Side-chain changes in a minibinder against a Comamonas DUF2442 domain-containing protein

Target, the DUF2442 domain-containing protein from Comamonas: MKVVARKVFPEVRLPAGETDVFDIRRTGASLEIVVKNLVDDTVTLHISFPHYEALLETDEGNHSAYWCSGQFKDGIVYEIAAGGLLSREQAMPGLLTSAAALPDVREWFIATCGCCVTVVSSTQPSYQLHTQR

Starting binder: MSRREERRERRRRGEISPREAGRALADEVESLSPEEVRRINEEIRRRQNEDKGLFEANGKEILVPKNGRALGEFYRLFREILEEYRRERR

Modelled complex:
Amino acid sequence: MKVVARKVFPEVRLPAGETDVFDIRRTGASLEIVVKNLVDDTVTLHISFPHYEALLETDEGNHSAYWCSGQFKDGIVYEIAAGGLLSREQAMPGLLTSAAALPDVREWFIATCGCCVTVVSSTQPSYQLHTQR
Amino acid sequence: MSRREERRERRRRGEISPREAGRALADEVESLSPEEVRRINEEIRRRQNEDKGLFEANGKEILVPKNGRALGEFYRLFREILEEYRRERR
């Protein structure tokens, strides 16, 4: 299945270099994901979902098809329109049967050079940038 | 040792991340014709027995290891093959 991804929050900039997820925070059904540059942590990205149906943390090596597609060059947060977990569940339900049927459900992907996160949610993410003084 | 420290140590040894390797591979394939990619795929099959999949890169299909953790080492092999190919064509 062909990967189709769209960059989300294209204005977001972290220092150049490799990034990673430094923290995943759950409070009930709400979710916050903290992303930093591995070397320069003067700017921290916080991504928030008011609600989620599924959360999957993966090592970056599991996403060779994403990386080789050329669609994940310089962004951090992406919407996965095809070729991800949600599309597979919609085509062949088994694990996320209720989530796959929700109106406006989407797959969000936090792309880093280490820990990557997939979030299945019908809510829109938001972000904040925190600058260390 | 934290995951961050482990990644830094691998980078000191010259290992690029799977994400960076995939990006670099996609960029290299962008400049190649589909025929050139097919010839490189044939050479990849000849040199390596590791289980591979066809992944799409810039509208072309390139053989890469199914084990994504091997993508960095694979990129080095890909670069060797590409440089040999270009040397032969001048």
């Amino acid at each position: 299945m062909k990967v189709v991804a769209r960059k989300v929050f294209p204005e977001v900039r972290l220092p150049a270099g490799e990034t990673d997820v430094f923290d995943i925070r759950r409070t009930g059904a709400s979710l916050e994901i903290v992303v930093k540059n591995l070397v320069d942590d003067t700017v921290t990205l916080h991504i928030s979902f008011p609600h989620y149906e599924a959360l999957l943390e993966t090592d970056e090596g599991n996403h060779s098809a994403y990386w080789c597609s050329g669609q994940f060059k310089d962004g951090i947060v992406y919407e996965i329109a095809a070729g991800g977990l949600l599309s597979r569940e919609q085509a062949m339900p088994g694990l996320l049967t209720s989530a796959a049927a929700l109106p406006d459900v989407r797959e969000w992907f936090i792309a880093t050079c280490g820990c990557c996160v997939t979030v299945v949610s019908s809510t829109q993410p938001s972000y904040q940038l925190h600058t260390q003084r | 040792m934290s995951r961050r420290e482990e990644r830094r140590e691998r980078r000191r040894r010259g290992e690029i991340s799977p994400r960076e390797a995939g990006r670099a591979l996609a960029d290299e394939v962008e400049s190649l014709s589909p025929e050139e990619v097919r010839r490189i795929n044939e050479e990849i099959r000849r040199r390596q027995n590791e289980d591979k999949g066809l992944f799409e890169a810039n509208g072309k299909e390139i053989l890469v290891p199914k084990n994504g953790r091997a993508l960095g080492e694979f990129y080095r092999l890909f670069r060797e093959i590409l440089e040999e190919y270009r040397r032969e064509r001048r």

All structures were computed rather than measured, so every effect on binding described here is a prediction.

Trial 1 changed proline 18 to tyrosine in the binder's second helix, where the proline lay against target Glu60 and Gly61. With the variant adopted, the binder was predicted to hold the target about as before, and the starting design stayed the best design so far. Tyr18 covered the same residues and hydrogen-bonded to Glu60 through its backbone, without evident benefit.

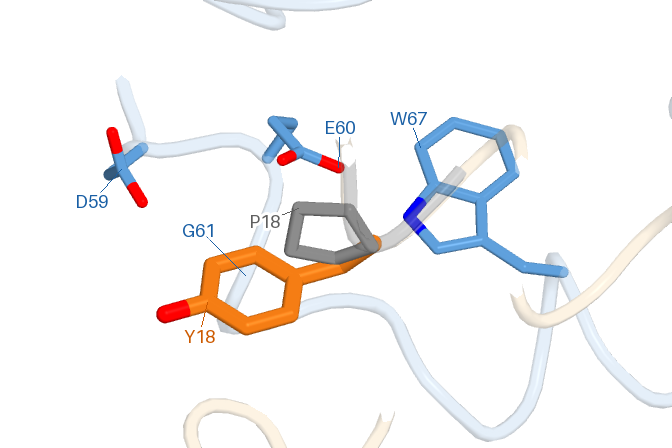
Proline 18 to tyrosine near target Asp59, Glu60, Gly61 and Trp67, with the old side chain gray, the new one orange and target residues blue. The close-ups each come from a single predicted structure, whose polar contacts are dashed; some don't hold up in repeat predictions, and the text doesn't count them.

Trial 2 combined proline 18 to glutamate with glutamate 56 to phenylalanine. Pro18 rested on target Glu60 and Gly61, while Glu56, in the binder's first strand, formed a salt bridge with target Lys2. The binding prediction was essentially no change, and neither was kept. Glu18 made the contacts seen with tyrosine, and Phe56 left Lys2 and only grazed target Cys68 and Ser69. New contacts elsewhere may have offset the lost salt bridge.

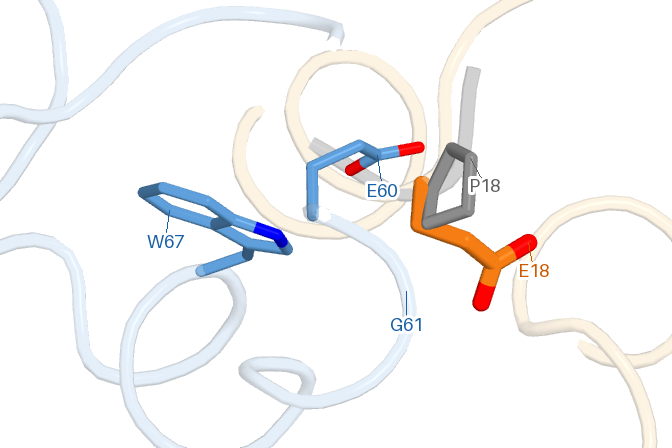
Proline 18 to glutamate, with target Glu60, Gly61 and Trp67.

Trial 3 changed arginine 8 to glycine in the binder's first helix. The arginine lay on target Leu38 and hydrogen-bonded to its backbone. Introducing glycine left predicted affinity about the same, and it was not retained. Gly8 made no lasting contact, suggesting that the Leu38 interaction was dispensable or was compensated, perhaps by a new salt bridge from binder Arg10 to target Glu60.

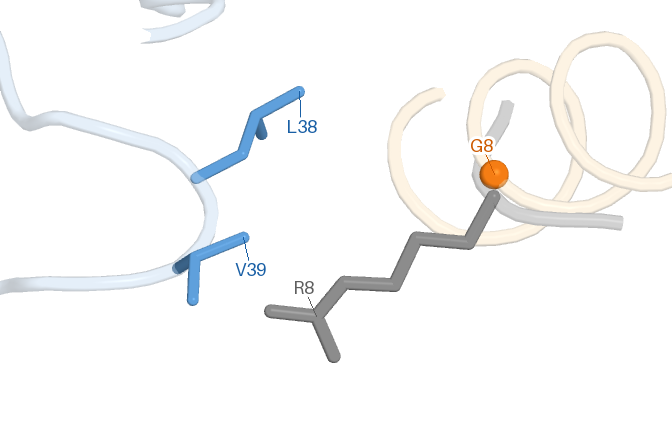
Arginine 8 to glycine, with target Leu38 and Val39.

Trial 4 paired arginine 23 to glutamine, in the second helix, with phenylalanine 55 to valine, in the first strand. Arg23 lay against target Lys73, and Phe55 covered target Ser64, Ala65 and Cys68. With both installed, the design was predicted to be a superior binder and became the best design so far. Gln23 contacted target Gly70 and Lys73 and hydrogen-bonded to the backbones of Trp67 and Lys73, while Val55 retained Ala65 and Cys68. Removing a positive charge beside Lys73 plausibly helped, although neither change was tested alone.

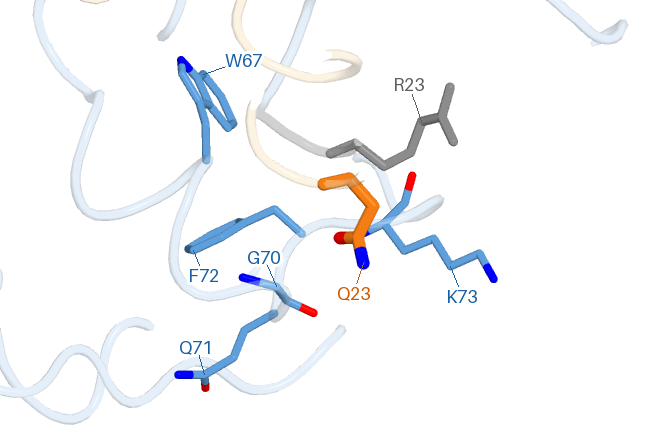
Arginine 23 to glutamine, with target Trp67, Gly70, Gln71, Phe72 and Lys73.

Trial 5 changed arginine 19 to lysine in the second helix. The arginine packed against target Trp67 and hydrogen-bonded to Tyr78 and the backbones of Phe72, Gly75 and Ala111. The model suggested lower affinity than for the best design so far, and arginine stayed. Lys19 still reached Trp67 and Phe72 and picked up other contacts, but lost the bonds to Gly75, Tyr78 and Ala111. Its amine probably could not replace the broad guanidinium group, which donates hydrogen bonds in several directions.

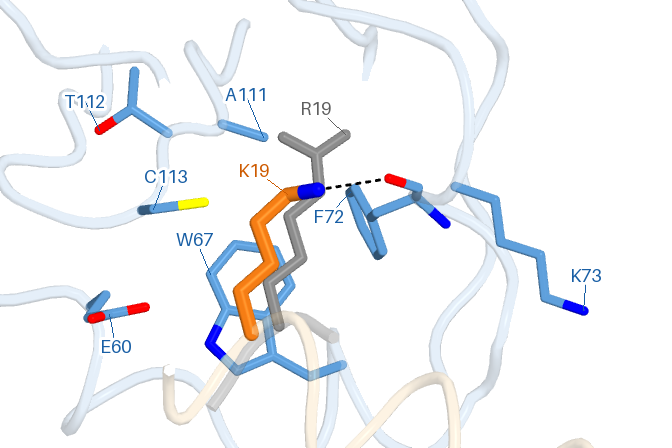
Arginine 19 to lysine, with target Glu60, Trp67, Phe72, Lys73, Ala111, Thr112 and Cys113.

Trial 6 changed alanine 57 to leucine in the first strand, where alanine only brushed target Cys68 and Ser69. The variant was predicted to bind more loosely and was set aside. Leu57 gained no firmer contact, and neighboring binder Glu56 stopped packing against target Lys2. The larger side chain may have disturbed the seating of the strand.

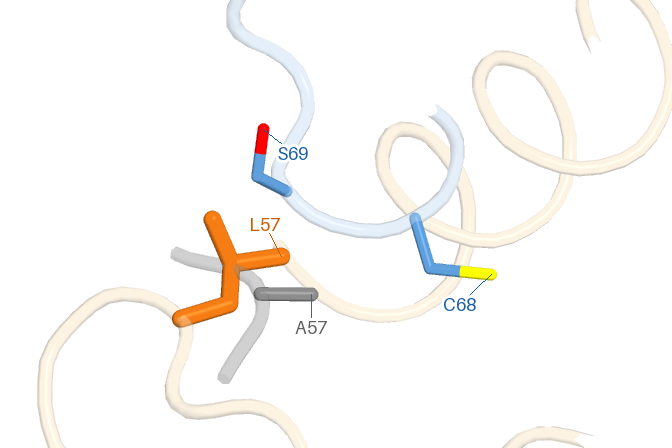
Alanine 57 to leucine, with target Cys68 and Ser69.

Trial 7 changed lysine 66 to tyrosine in a binder loop whose backbone, at this position, hydrogen-bonded to target Ser64. The binding prediction was a gain, making this the best design so far. Tyr66 kept that bond and added no direct contact. Elsewhere, binder Leu54 paired its backbone with target Met1, Val55 reached target Ser69, and Arg4 bonded to the backbone of target Val21, so the benefit was probably indirect.

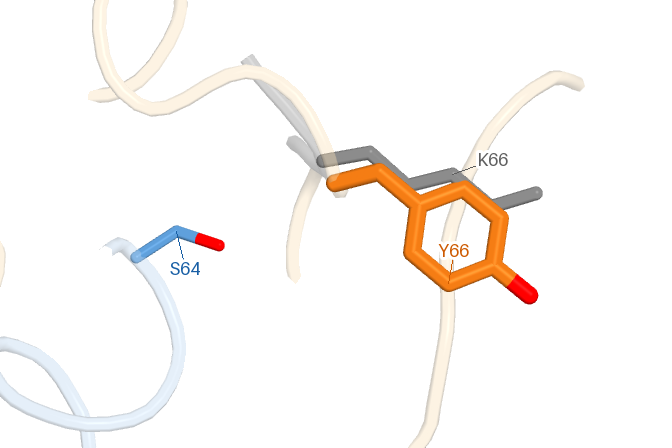
Lysine 66 to tyrosine, with target Ser64.

Trial 8 changed alanine 26 to leucine in the second helix, where alanine lightly touched target Cys68, Ser69 and Gly70. Introducing leucine sharply decreased predicted affinity, and it was discarded. Leu26 packed against Cys68 and Ser69, but binder Gln23, a helical turn away, lost its backbone bond to target Trp67 and its packing on Gly70 and Lys73. The added bulk probably wedged the helix away from this surface.

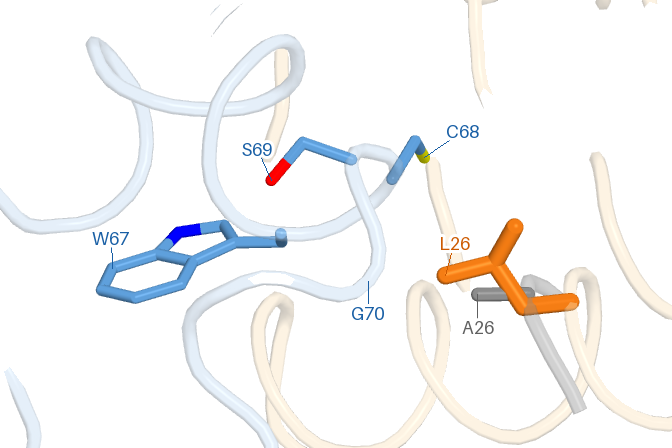
Alanine 26 to leucine, with target Trp67, Cys68, Ser69 and Gly70.

Trial 9 tested alanine 57 to leucine in the design carrying Tyr66, where Ala57 now rested on target Ser69. With leucine installed, the design was predicted to be a much inferior binder, and alanine stayed. Leu57 merely skimmed target Cys68, Ser69 and Gly70, and binder Val55 lost Ser69 too. This again suggested too little room for a large side chain.

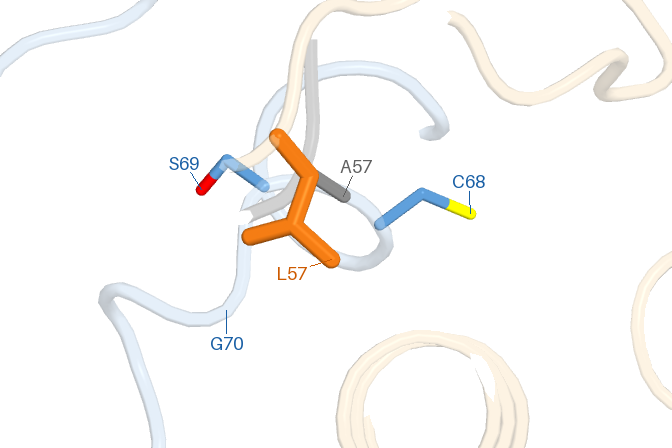
Alanine 57 to leucine, with target Cys68, Ser69 and Gly70.

Trial 10 changed arginine 3 to histidine in the first helix, where the arginine formed a salt bridge with target Glu57. The model suggested that affinity remained roughly where it was, and the change was not kept. The shorter, mostly neutral His3 only grazed target Asp59, implying that the salt bridge contributed little.

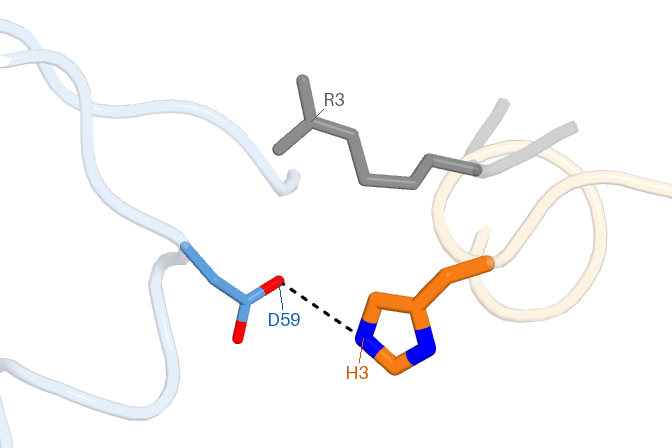
Arginine 3 to histidine near target Asp59, with the old binder laid onto the new pose.

Trial 11 changed alanine 57 to serine, again at the contact with target Ser69. The variant was predicted to bind about as tightly as the best design so far, which stood. Ser57 hydrogen-bonded to the backbone of target Cys68. Alongside the leucine results, this suggested that small size mattered more here than polarity.

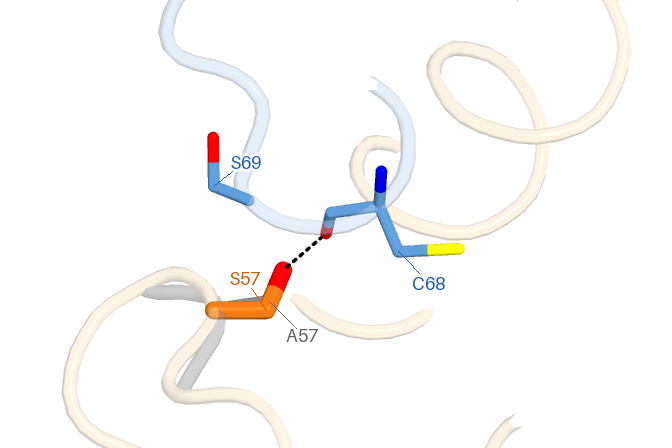
Alanine 57 to serine, with target Cys68 and Ser69.

Trial 12 changed proline 18 to tryptophan, with the proline at this stage lying on target Glu60. The binding prediction was a large loss, and proline was retained. Trp18 made the same contacts as tyrosine and glutamate had, but the salt bridges from binder Arg7 to target Asp20 and binder Arg69 to target Asp59 disappeared, as did the bond from binder Tyr66 to target Ser64. Since tyrosine had been tolerated in the starting design, the still larger indole may have exceeded the space available in this one.

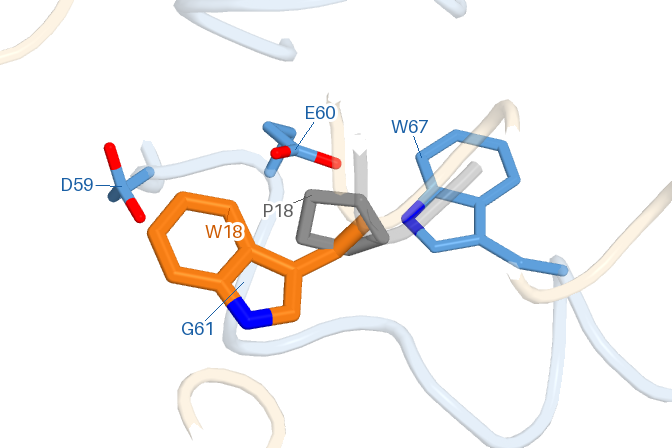
Proline 18 to tryptophan, with target Asp59, Glu60, Gly61 and Trp67.

Trial 13 changed glycine 53 to leucine in the first strand, where glycine had no consistent contact with the target. Introducing leucine increased predicted affinity, and the variant became the best design so far. Leu53 packed against target Ala65 while the other contacts held. It probably covered a small nonpolar patch, and replacing flexible glycine may also have steadied the strand.

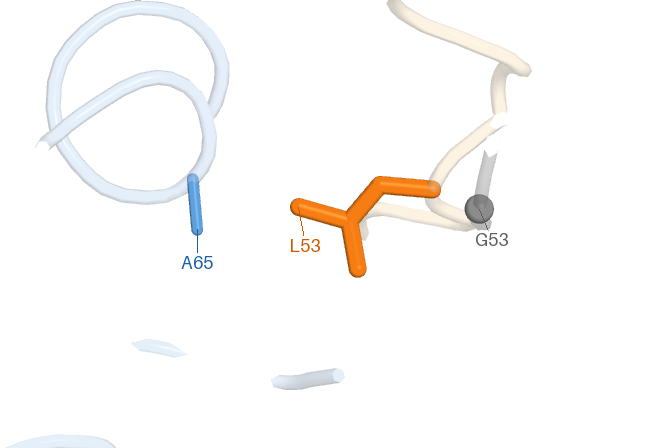
Glycine 53 to leucine, with target Ala65.

Trial 14 changed valine 64 to leucine in the binder's second strand, where valine sat against target Cys68. With leucine installed, the design was predicted to be a far weaker binder and was dropped. Leu64 touched both Ser64 and Cys68 of the target, but binder Arg4 lost its salt bridge to target Asp20, Arg8 its packing on target Leu38, and Arg19 its bond to target Tyr78. These distant losses suggested that the longer side chain shifted the binder.

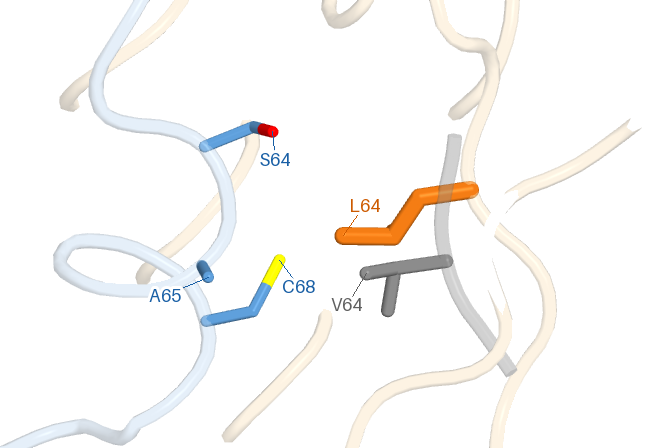
Valine 64 to leucine, with target Ser64, Ala65 and Cys68.

Trial 15 combined arginine 7 to serine, in the first helix, with leucine 25 to tyrosine, in the second. Arg7 lay on target Asp20, Leu38 and Gly114 and formed a salt bridge with Asp20, whereas Leu25 scarcely reached target Cys68. The model suggested higher affinity, and both were carried into a new best design so far. Ser7 only brushed target Glu18 and Cys113, while Tyr25 packed against Cys68. Better coverage of the cysteine may have outweighed the lost salt bridge, but the two contributions could not be separated.

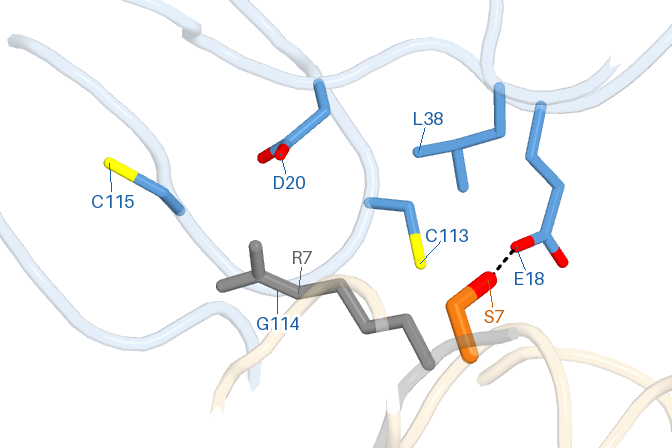
Arginine 7 to serine, with target Glu18, Asp20, Leu38, Cys113, Gly114 and Cys115.

Trial 16 tested valine 64 to leucine in this updated design, where valine contacted both target Ser64 and Cys68. The variant was predicted to bind much more loosely, and valine stayed. Leu64 reached nothing new, while binder Leu54 lost its backbone bond to target Met1 and Val55 left target Ala65 and Ser69. As before, the compact, strand-favoring valine appeared to seat the binder better.

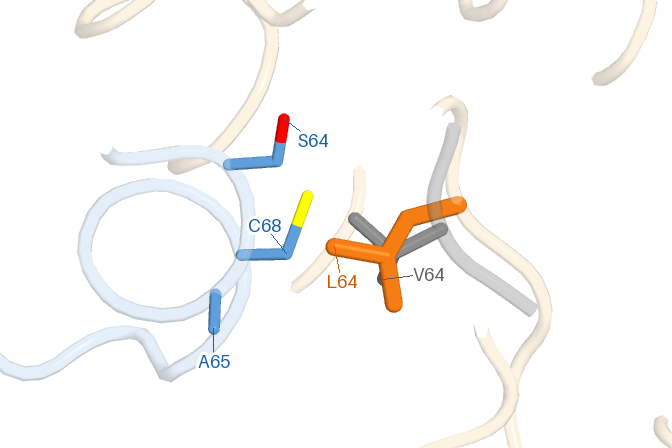
Valine 64 to leucine, with target Ser64, Ala65 and Cys68.

Trial 17 combined arginine 4 to methionine with glutamate 56 to leucine. Arg4, in the first helix, formed a salt bridge with target Asp20, while Glu56 formed one with target Lys2 and paired its backbone with target Met1. The binding prediction was a large loss, and neither change was kept. Met4 lay on target Phe22 and Leu38, and Leu56 only grazed target Ser69. Nonpolar contact apparently failed to replace the polar interactions, although Glu56 had been replaced without penalty in trial 2 and neither change could be blamed alone.

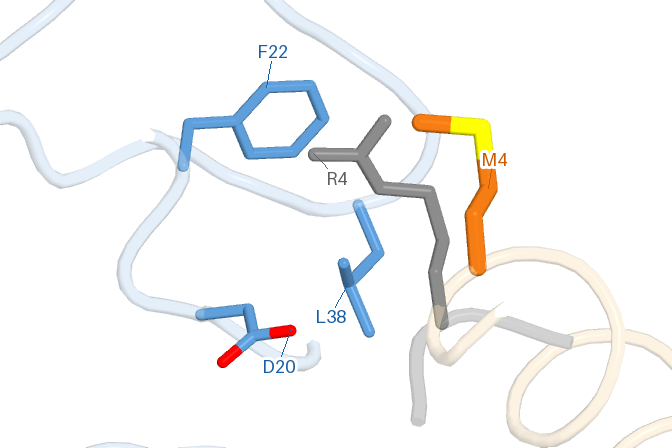
Arginine 4 to methionine, with target Asp20, Phe22 and Leu38.

The best design overall came from trial 15 and was predicted to bind far better than the start, with a confidently modeled interface. It carried Ser7, Gln23, Tyr25, Leu53, Val55 and Tyr66.

Final binder: MSRREESRERRRRGEISPREAGQAYADEVESLSPEEVRRINEEIRRRQNEDKLLVEANGKEILVPYNGRALGEFYRLFREILEEYRRERR

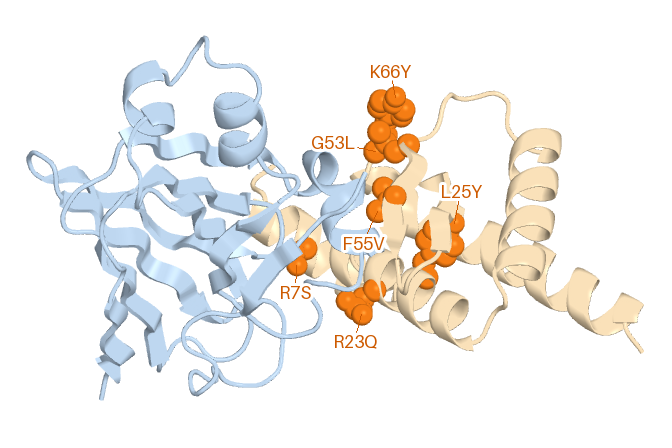
The final complex, with the target pale blue, the binder pale orange and side chains that differ from the start as orange spheres.

The predictions favored a close fit around the target helix spanning Glu60 to Ser69. Binder Tyr25, Val55, Val64 and Leu71 supplied largely nonpolar packing there, and leucine at 53 and tyrosine at 66 each improved predicted binding alone. Arginine was preferred to lysine at binder position 19, where it hydrogen-bonded to target Tyr78 and nearby backbone, and neutral glutamine at 23 appeared to suit the surface beside target Lys73. The final model also matched charges, pairing binder Arg4, Arg10, Arg11 and Arg69 with acidic target residues and binder Glu56 with target Lys2, whereas the arginines at 3, 7 and 8 appeared replaceable. The predictions argued against removing the charges at 4 and 56 together, and against added bulk where the fit was already close: tryptophan at 18, and leucine in place of Ala26, Ala57 or Val64.